Client: The target is a cupin from Streptomyces: MTTPAHSPADESADVVSLDVLAQRLLSEAQASTAGRAGRTVAALPGLRATLIALHAGQELAEHQAPGAALLGCLTGWVRLATAEQEWALHQRTLIPIPPEPHRLIADTPAVVMLIVRLT

The starting nanobody is: QVQLVESGGGLVRPGGSLRLSCAASGSIRDMLALGWYRQAPGKQRELVARIENDGITDYADSVKGRFTISRDNAKNAVYLQMNSLKPEDTAVYYCNAVSLLRGGLVYWGQGTQVTVSS

The predicted pose of the binder on its target:
Amino acid sequence: MTTPAHSPADESADVVSLDVLAQRLLSEAQASTAGRAGRTVAALPGLRATLIALHAGQELAEHQAPGAALLGCLTGWVRLATAEQEWALHQRTLIPIPPEPHRLIADTPAVVMLIVRLT
Amino acid sequence: QVQLVESGGGLVRPGGSLRLSCAASGSIRDMLALGWYRQAPGKQRELVARIENDGITDYADSVKGRFTISRDNAKNAVYLQMNSLKPEDTAVYYCNAVSLLRGGLVYWGQGTQVTVSS
Repeated sequence: MTTPAHSPADESADVVSLDVLAQRLLSEAQASTAGRAGRTVAALPGLRATLIALHAGQELAEHQAPGAALLGCLTGWVRLATAEQEWALHQRTLIPIPPEPHRLIADTPAVVMLIVRLT
Repeated sequence: QVQLVESGGGLVRPGGSLRLSCAASGSIRDMLALGWYRQAPGKQRELVARIENDGITDYADSVKGRFTISRDNAKNAVYLQMNSLKPEDTAVYYCNAVSLLRGGLVYWGQGTQVTVSS
């Protein structure tokens, strides 16, 4: 699938198949020179959920201490790193993101879900 | 706290072999995963090999068929056998552990230098 007219993450109340979307995003990340692909899967007032696929070795960094946020891992291995600690996540795991600057590092091809409270 | 200490690095000619060892201060049976990472100057640290507590192993494509990770629970040690070494394997190699009891907390060793040159 190369250019759909609309995505599963539109505002209609459709069920999102995370497994199907994760596989599509992994393929997109492998084809991308940036080595990543993302899709908003839910956008509500005050809340956003985004699925992110990463090629092995990709890193995402956040300079600001985030508000309330959750990081879930659907496939692969990732590490969530702060200045003093790191946590490894594999499939079917979830961690509250610490309220400080952090980095997300993909040790393998991986798909994560980021759920963020918007203020 | 778990401490990890690597040994076995050194200088070797291309095509040679080295065996890295990682001694842990705590029981490695309590780890979800154990692994080896490497970092060459000016590059990001990368996963080289991982062994999970269920025995599943994973290797970077660049080392498959040449490197073997293993563990010895009785000796509380993790090993990396490196064969057919190439100059591009030159890096500091770090032992890594992922804690079961500390909710996935990651521990790192201090690193051991491996240099492959003619």

Consultant: All structures and binding changes here are computed predictions, not measurements.

Client: Numbering sequentially along each chain, what do the binder mutations A33L and G104M do?

Consultant: Predicted binding is much weaker. Originally, the binder's Ala33 in CDR1 grazes target Trp77, while Gly104 in CDR3 makes a backbone hydrogen bond with target Ala88. The mutant has no reliable placement. Larger side chains may crowd these spots, but neither mutation can be singled out. The starting design remains the reference.

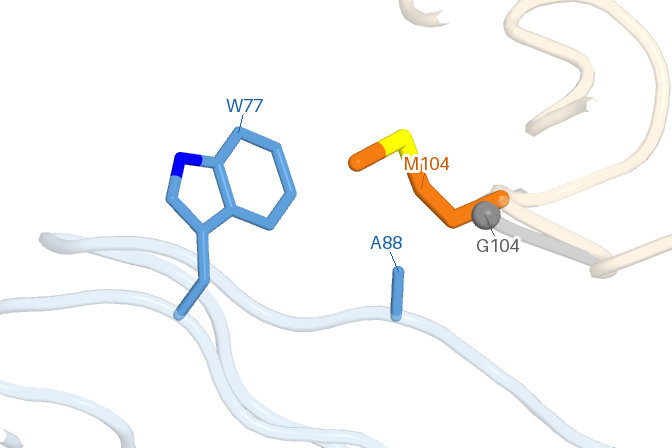
G104M is shown with the old residue in gray, the new side chain in orange, and target Trp77 and Ala88 in blue. Only one of the repeated predictions is pictured each time, with dashes for its possible hydrogen bonds; a bond that most other predictions lack is treated as absent in the text.

Client: What about E52N with G103L?

Consultant: The predicted effect is strongly negative. Glu52 in CDR2 rests against target Trp77 and hydrogen bonds to it, and Gly103 in CDR3 just brushes target Trp87. No dependable complex emerges afterward. The shorter asparagine might not reach its partner, or leucine might restrict the loop.

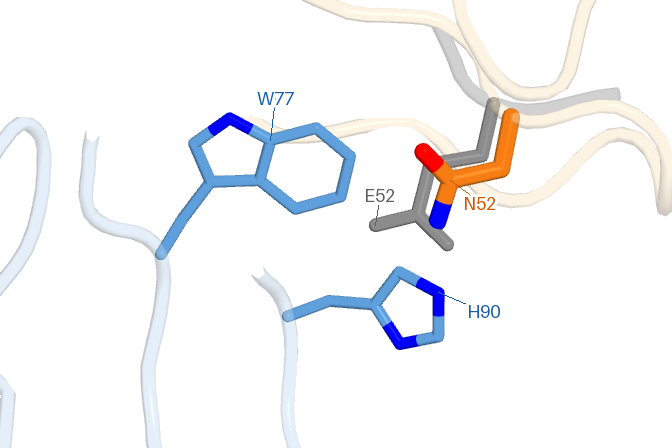
E52N appears with target Trp77 and His90.

Client: And M31F with D58S?

Consultant: Predicted binding is stronger, so this design becomes the reference. Position 31 in CDR1 has no consistent target contact with either side chain. In CDR2, serine gives up Asp58's faint contact with target Thr108, and the binder's Trp108 also stops packing against target Glu86. These contacts don't explain the gain, and both mutations carry forward.

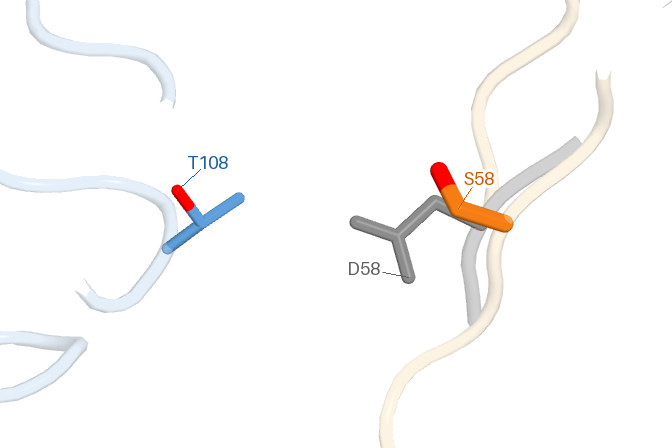
D58S is shown with target Thr108.

Client: How do R50L and L105I fare?

Consultant: Their predicted effect is negative. Position 50 in CDR2 lies against target Trp77 as either arginine or leucine. In CDR3, Leu105 touches target Gln85 and Trp87, but isoleucine keeps only Gln85. Branching nearer the backbone may cost it the reach to the aromatic ring, though losing arginine's charge could matter too.

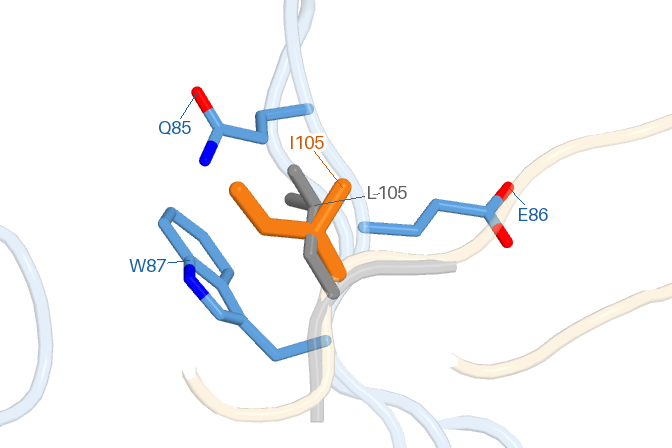
L105I appears with target Gln85, Glu86 and Trp87.

Client: What happens with S58E and G104N?

Consultant: Predicted binding is about the same, and the reference stays. The binder's Asn104 keeps the backbone pairing with target Ala88, adds a hydrogen bond to that residue's backbone, and nestles against it. The binder's Glu58 skims target Thr108, where serine had no lasting contact. Either the new contacts are worth little or the mutations offset each other.

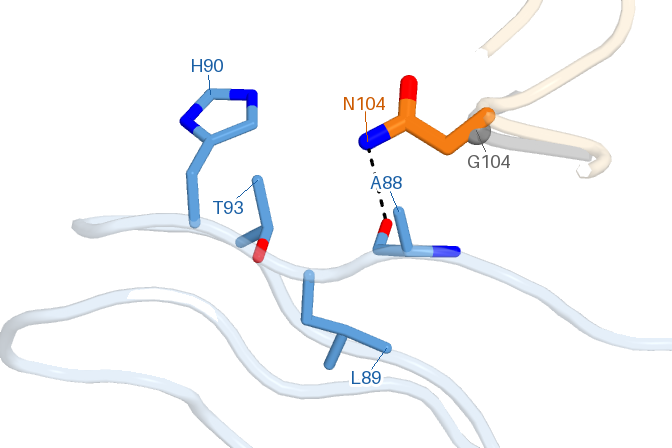
G104N is shown with target Ala88, Leu89, His90 and Thr93.

Client: What does L101V do?

Consultant: It has a positive predicted effect and joins the reference. Neither leucine nor valine at this CDR3 position holds a contact with the target, so the interface offers no direct explanation. An influence on the loop's shape is one possibility.

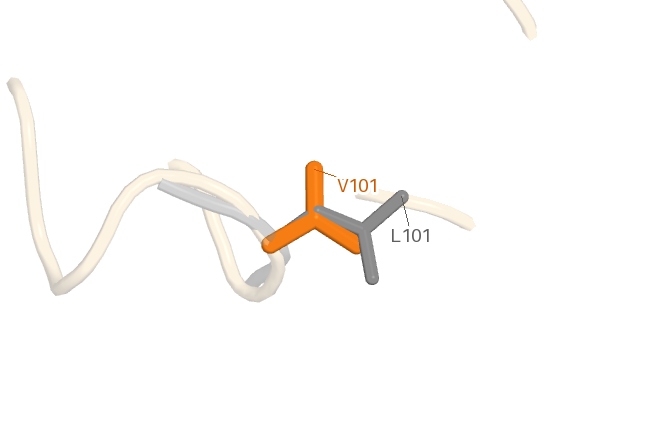
L101V is shown with no target residue near enough to draw.

Client: And V98T?

Consultant: Predicted binding becomes far weaker. Threonine is about valine's size, and both sit against target Ala88 from this CDR3 position. However, it replaces a methyl with a hydroxyl, which is costly to bury without a partner. The binder's Leu32 and Glu52 also lose their packing against target Trp77, suggesting that this small change in polarity unsettles the neighboring interface.

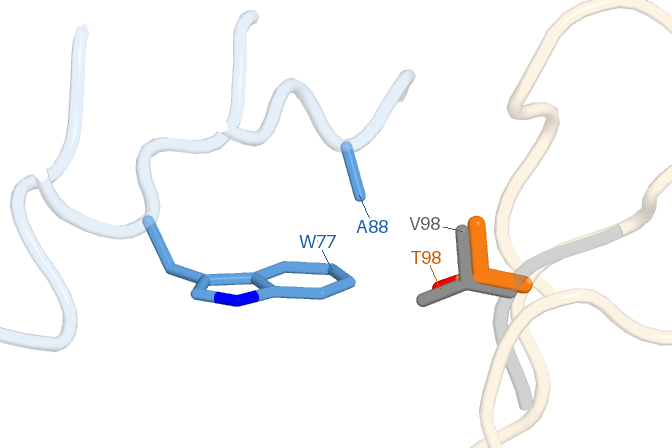
V98T appears with target Trp77 and Ala88.

Client: How about L105F together with V106I?

Consultant: The predicted effect is sharply negative. In the reference, Leu105 meets target Gln85 and Trp87. Its CDR3 neighbor Val106 fits among target Arg79, Glu86, Trp87 and Ala88, pairing its backbone with that of Glu86. The mutant cannot be placed with confidence. This stretch may have little room for added bulk, though the design doesn't separate the two mutations.

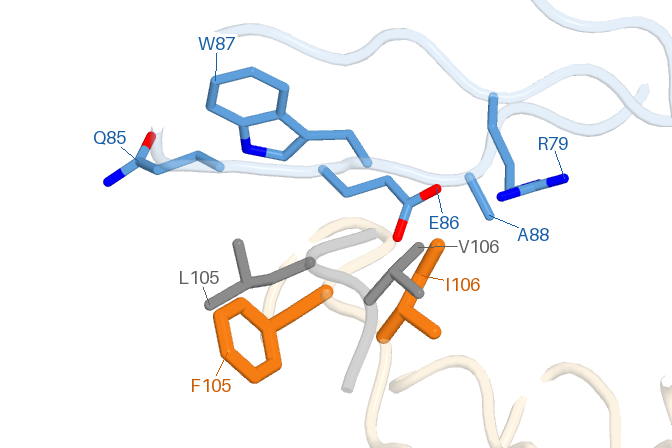
V106I and L105F are shown with target Arg79 and Gln85 through Ala88.

Client: What does G104N do by itself?

Consultant: Predicted binding is stronger, making this the new reference. Like glycine, the binder's Asn104 pairs backbone to backbone with target Ala88, but its side-chain amide also hydrogen bonds to that backbone, which plausibly explains the gain. S58E may have masked the benefit earlier, although that design also lacked L101V.

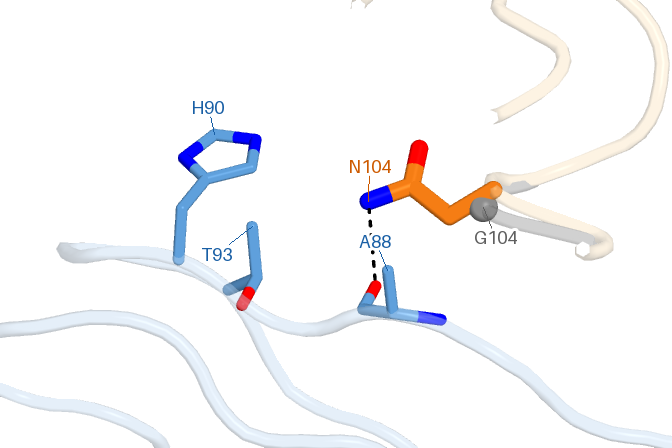
G104N appears with target Ala88, His90 and Thr93.

Client: What comes of R50W with N104L?

Consultant: Much weaker predicted binding. The reference's Arg50 lies against target Trp77 and forms a salt bridge with target Asp107. Tryptophan cannot supply that charge, and leucine cannot reproduce Asn104's side-chain bond to target Ala88. Either loss could matter, but there is no trustworthy model of the new complex.

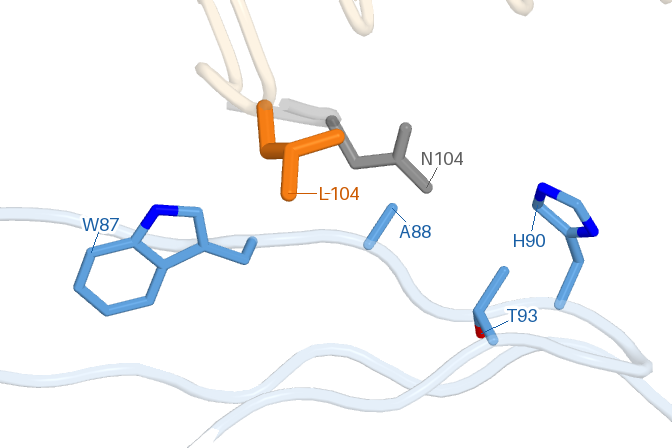
N104L is laid onto the earlier design's pose, with target Trp87, Ala88, His90 and Thr93.

Client: And R50E alone?

Consultant: That has a large negative predicted effect. Arg50's contacts with target Trp77 and Asp107 disappear, and the binder adopts a different pose, with its Glu50 forming a salt bridge to target Arg48. Repulsion from Asp107 probably disfavors the original arrangement, and the new ion pair doesn't compensate.

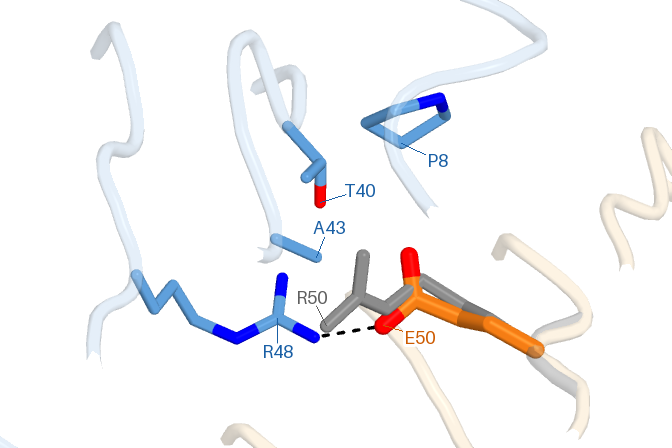
R50E is shown with the old binder laid onto the new pose, beside target Pro8, Thr40, Ala43 and Arg48.

Client: How does V106A turn out?

Consultant: Predicted binding is far weaker. The binder's Ala106 still touches target Glu86 and keeps the backbone hydrogen bond, but loses valine's contacts with target Arg79, Trp87 and Ala88. Framework Trp108 regains its packing against Glu86 without rescuing the design. Backbone pairing seems insufficient unless a side chain fills the adjoining space.

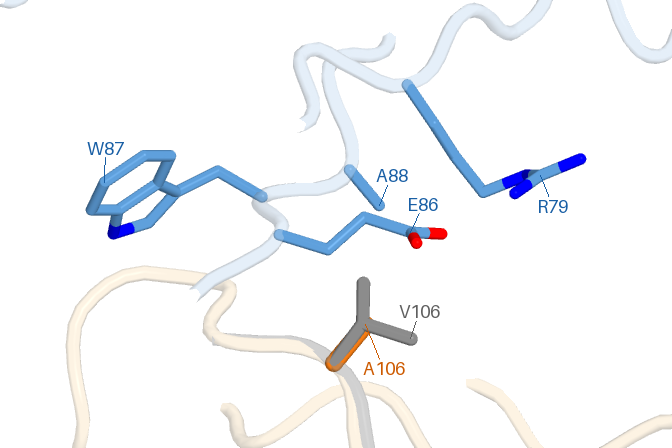
V106A appears with target Arg79, Glu86, Trp87 and Ala88.

Client: What about A33D and L105G?

Consultant: Together their predicted effect is very negative. In the reference, Ala33 sits against target Trp77, and Leu105 against target Gln85 and Trp87. The mutant's placement is uncertain. Aspartate would bring charge into a nonpolar contact, while glycine would remove packing and loosen the backbone, so either could contribute.

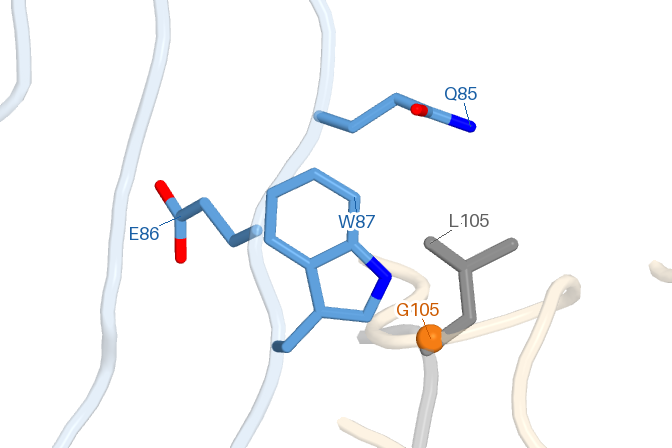
L105G is laid onto the earlier design's pose, with target Gln85, Glu86 and Trp87.

Client: And R29S with L105P?

Consultant: Predicted binding is much weaker, with no convincing bound arrangement. Arg29 in CDR1 has no persistent target contact, so suspicion falls on proline, though it isn't isolated. It removes the leucine that meets target Gln85 and Trp87, and could distort the backbone between the binder's hydrogen-bonded Asn104 and Val106.

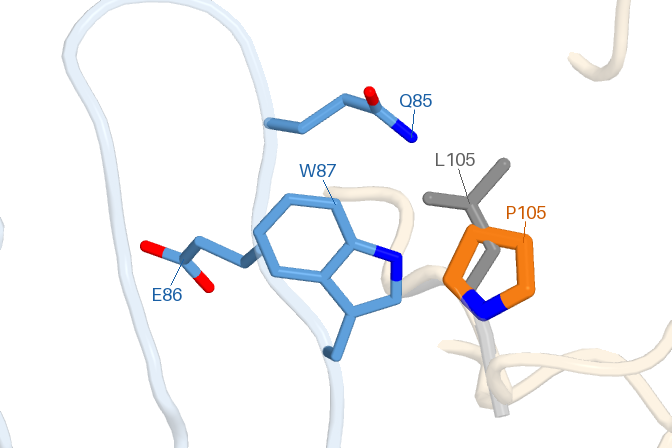
L105P appears with target Gln85, Glu86 and Trp87.

Client: What is the effect of N104I?

Consultant: The predicted effect is strongly negative, and the binder finds no reliable position. Isoleucine lacks the amide that bonds to target Ala88, but so does glycine, which is tolerated. Shape is therefore a likely factor: glycine and asparagine readily adopt backbone angles that a beta-branched residue resists, and isoleucine may also be too bulky.

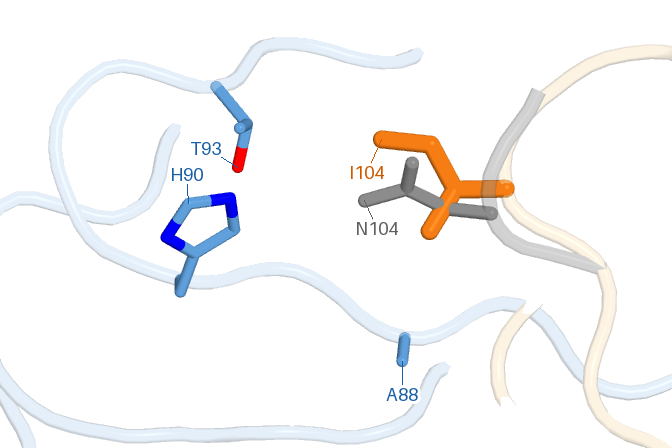
N104I is shown with target Ala88, His90 and Thr93.

Client: How do N104W and V106Y compare with the reference?

Consultant: They give far weaker predicted binding. These binder positions normally pair with the backbones of target Ala88 and Glu86, respectively. Large aromatic rings could prevent that close approach, although the new complex is too uncertain to show it or to implicate either one.

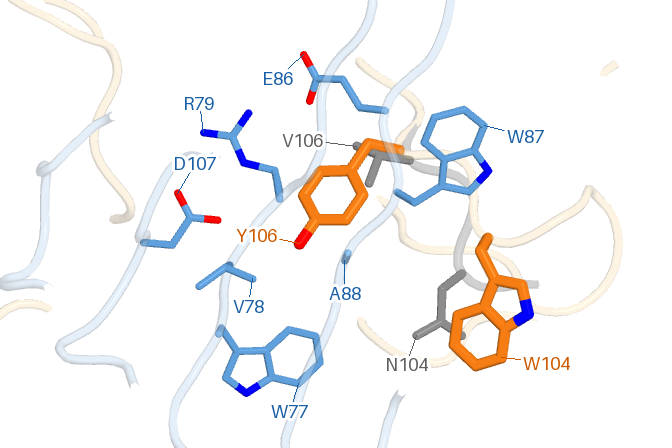
N104W and V106Y are laid onto the earlier design's pose, with target residues including Trp77, Arg79, Glu86, Trp87 and Ala88.

Client: And L105F by itself?

Consultant: Its predicted effect is negative. The binder's Phe105 keeps target Gln85 but loses Trp87, as isoleucine did. In CDR1, Leu32 also parts from target His90, and Ala33 from target Trp77. Leucine's shape apparently matters beyond its hydrophobicity. The loss is milder than with V106I included, hinting that V106I adds harm, though the references differ.

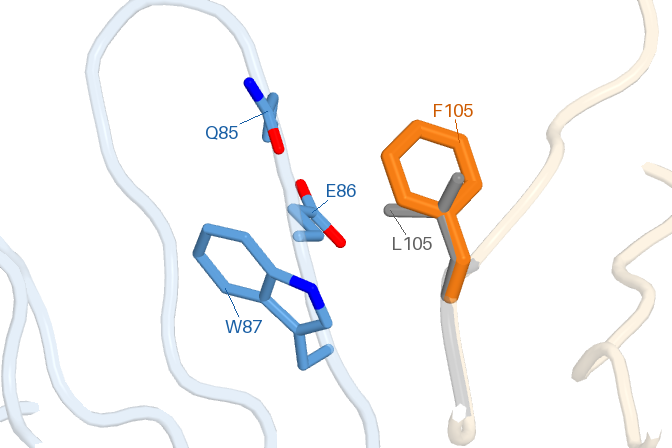
L105F appears with target Gln85, Glu86 and Trp87.

Client: Which design is best overall?

Consultant: The one carrying M31F, D58S, L101V and G104N. Its predicted binding is far stronger than the starting design's, and its interface is modelled with confidence: QVQLVESGGGLVRPGGSLRLSCAASGSIRDFLALGWYRQAPGKQRELVARIENDGITSYADSVKGRFTISRDNAKNAVYLQMNSLKPEDTAVYYCNAVSLVRGNLVYWGQGTQVTVSS

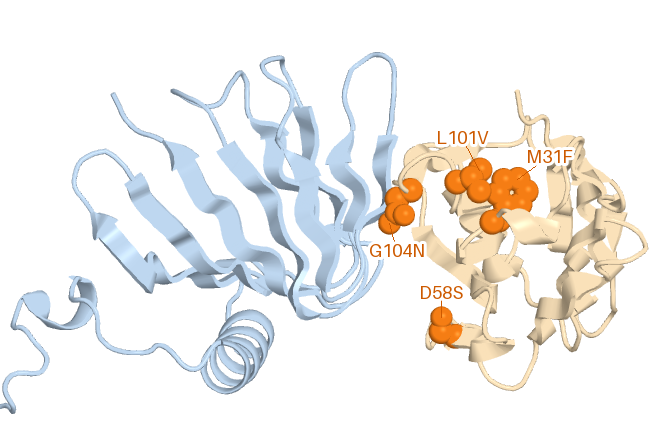
The whole final complex shows the target in pale blue and the binder in pale orange, with side chains that differ from the start as orange spheres.

Client: So what does this target want from a binder?

Consultant: The predictions favor a CDR3 that runs along the target's Glu86 to Ala88 strand, with backbone hydrogen bonds from binder positions 104 and 106. They prefer asparagine at 104 for its added bond, leucine at 105 to reach target Gln85 and Trp87, valine at 106 to fill the space by target Arg79, and nonpolar valine at 98 against target Ala88.

Nearby, the binder's Leu32, Ala33, Arg50 and Glu52 gather around target Trp77, and a positive charge at 50 complements target Asp107. The framework takes part too, though no mutation tests it: Tyr37 and Leu47 meet target Asp107, Gln44 bonds to target Gly57's backbone, and Trp108 engages target Arg79 and Glu86.

The predictions disfavor a negative charge at binder position 50, a hydroxyl at 98, bulky hydrophobic residues at 104, replacing leucine at 105, and shrinking or probably enlarging Val106. They favor preserving that closely fitted core while exploring positions outside it, where some gains arise without any new contact to explain them.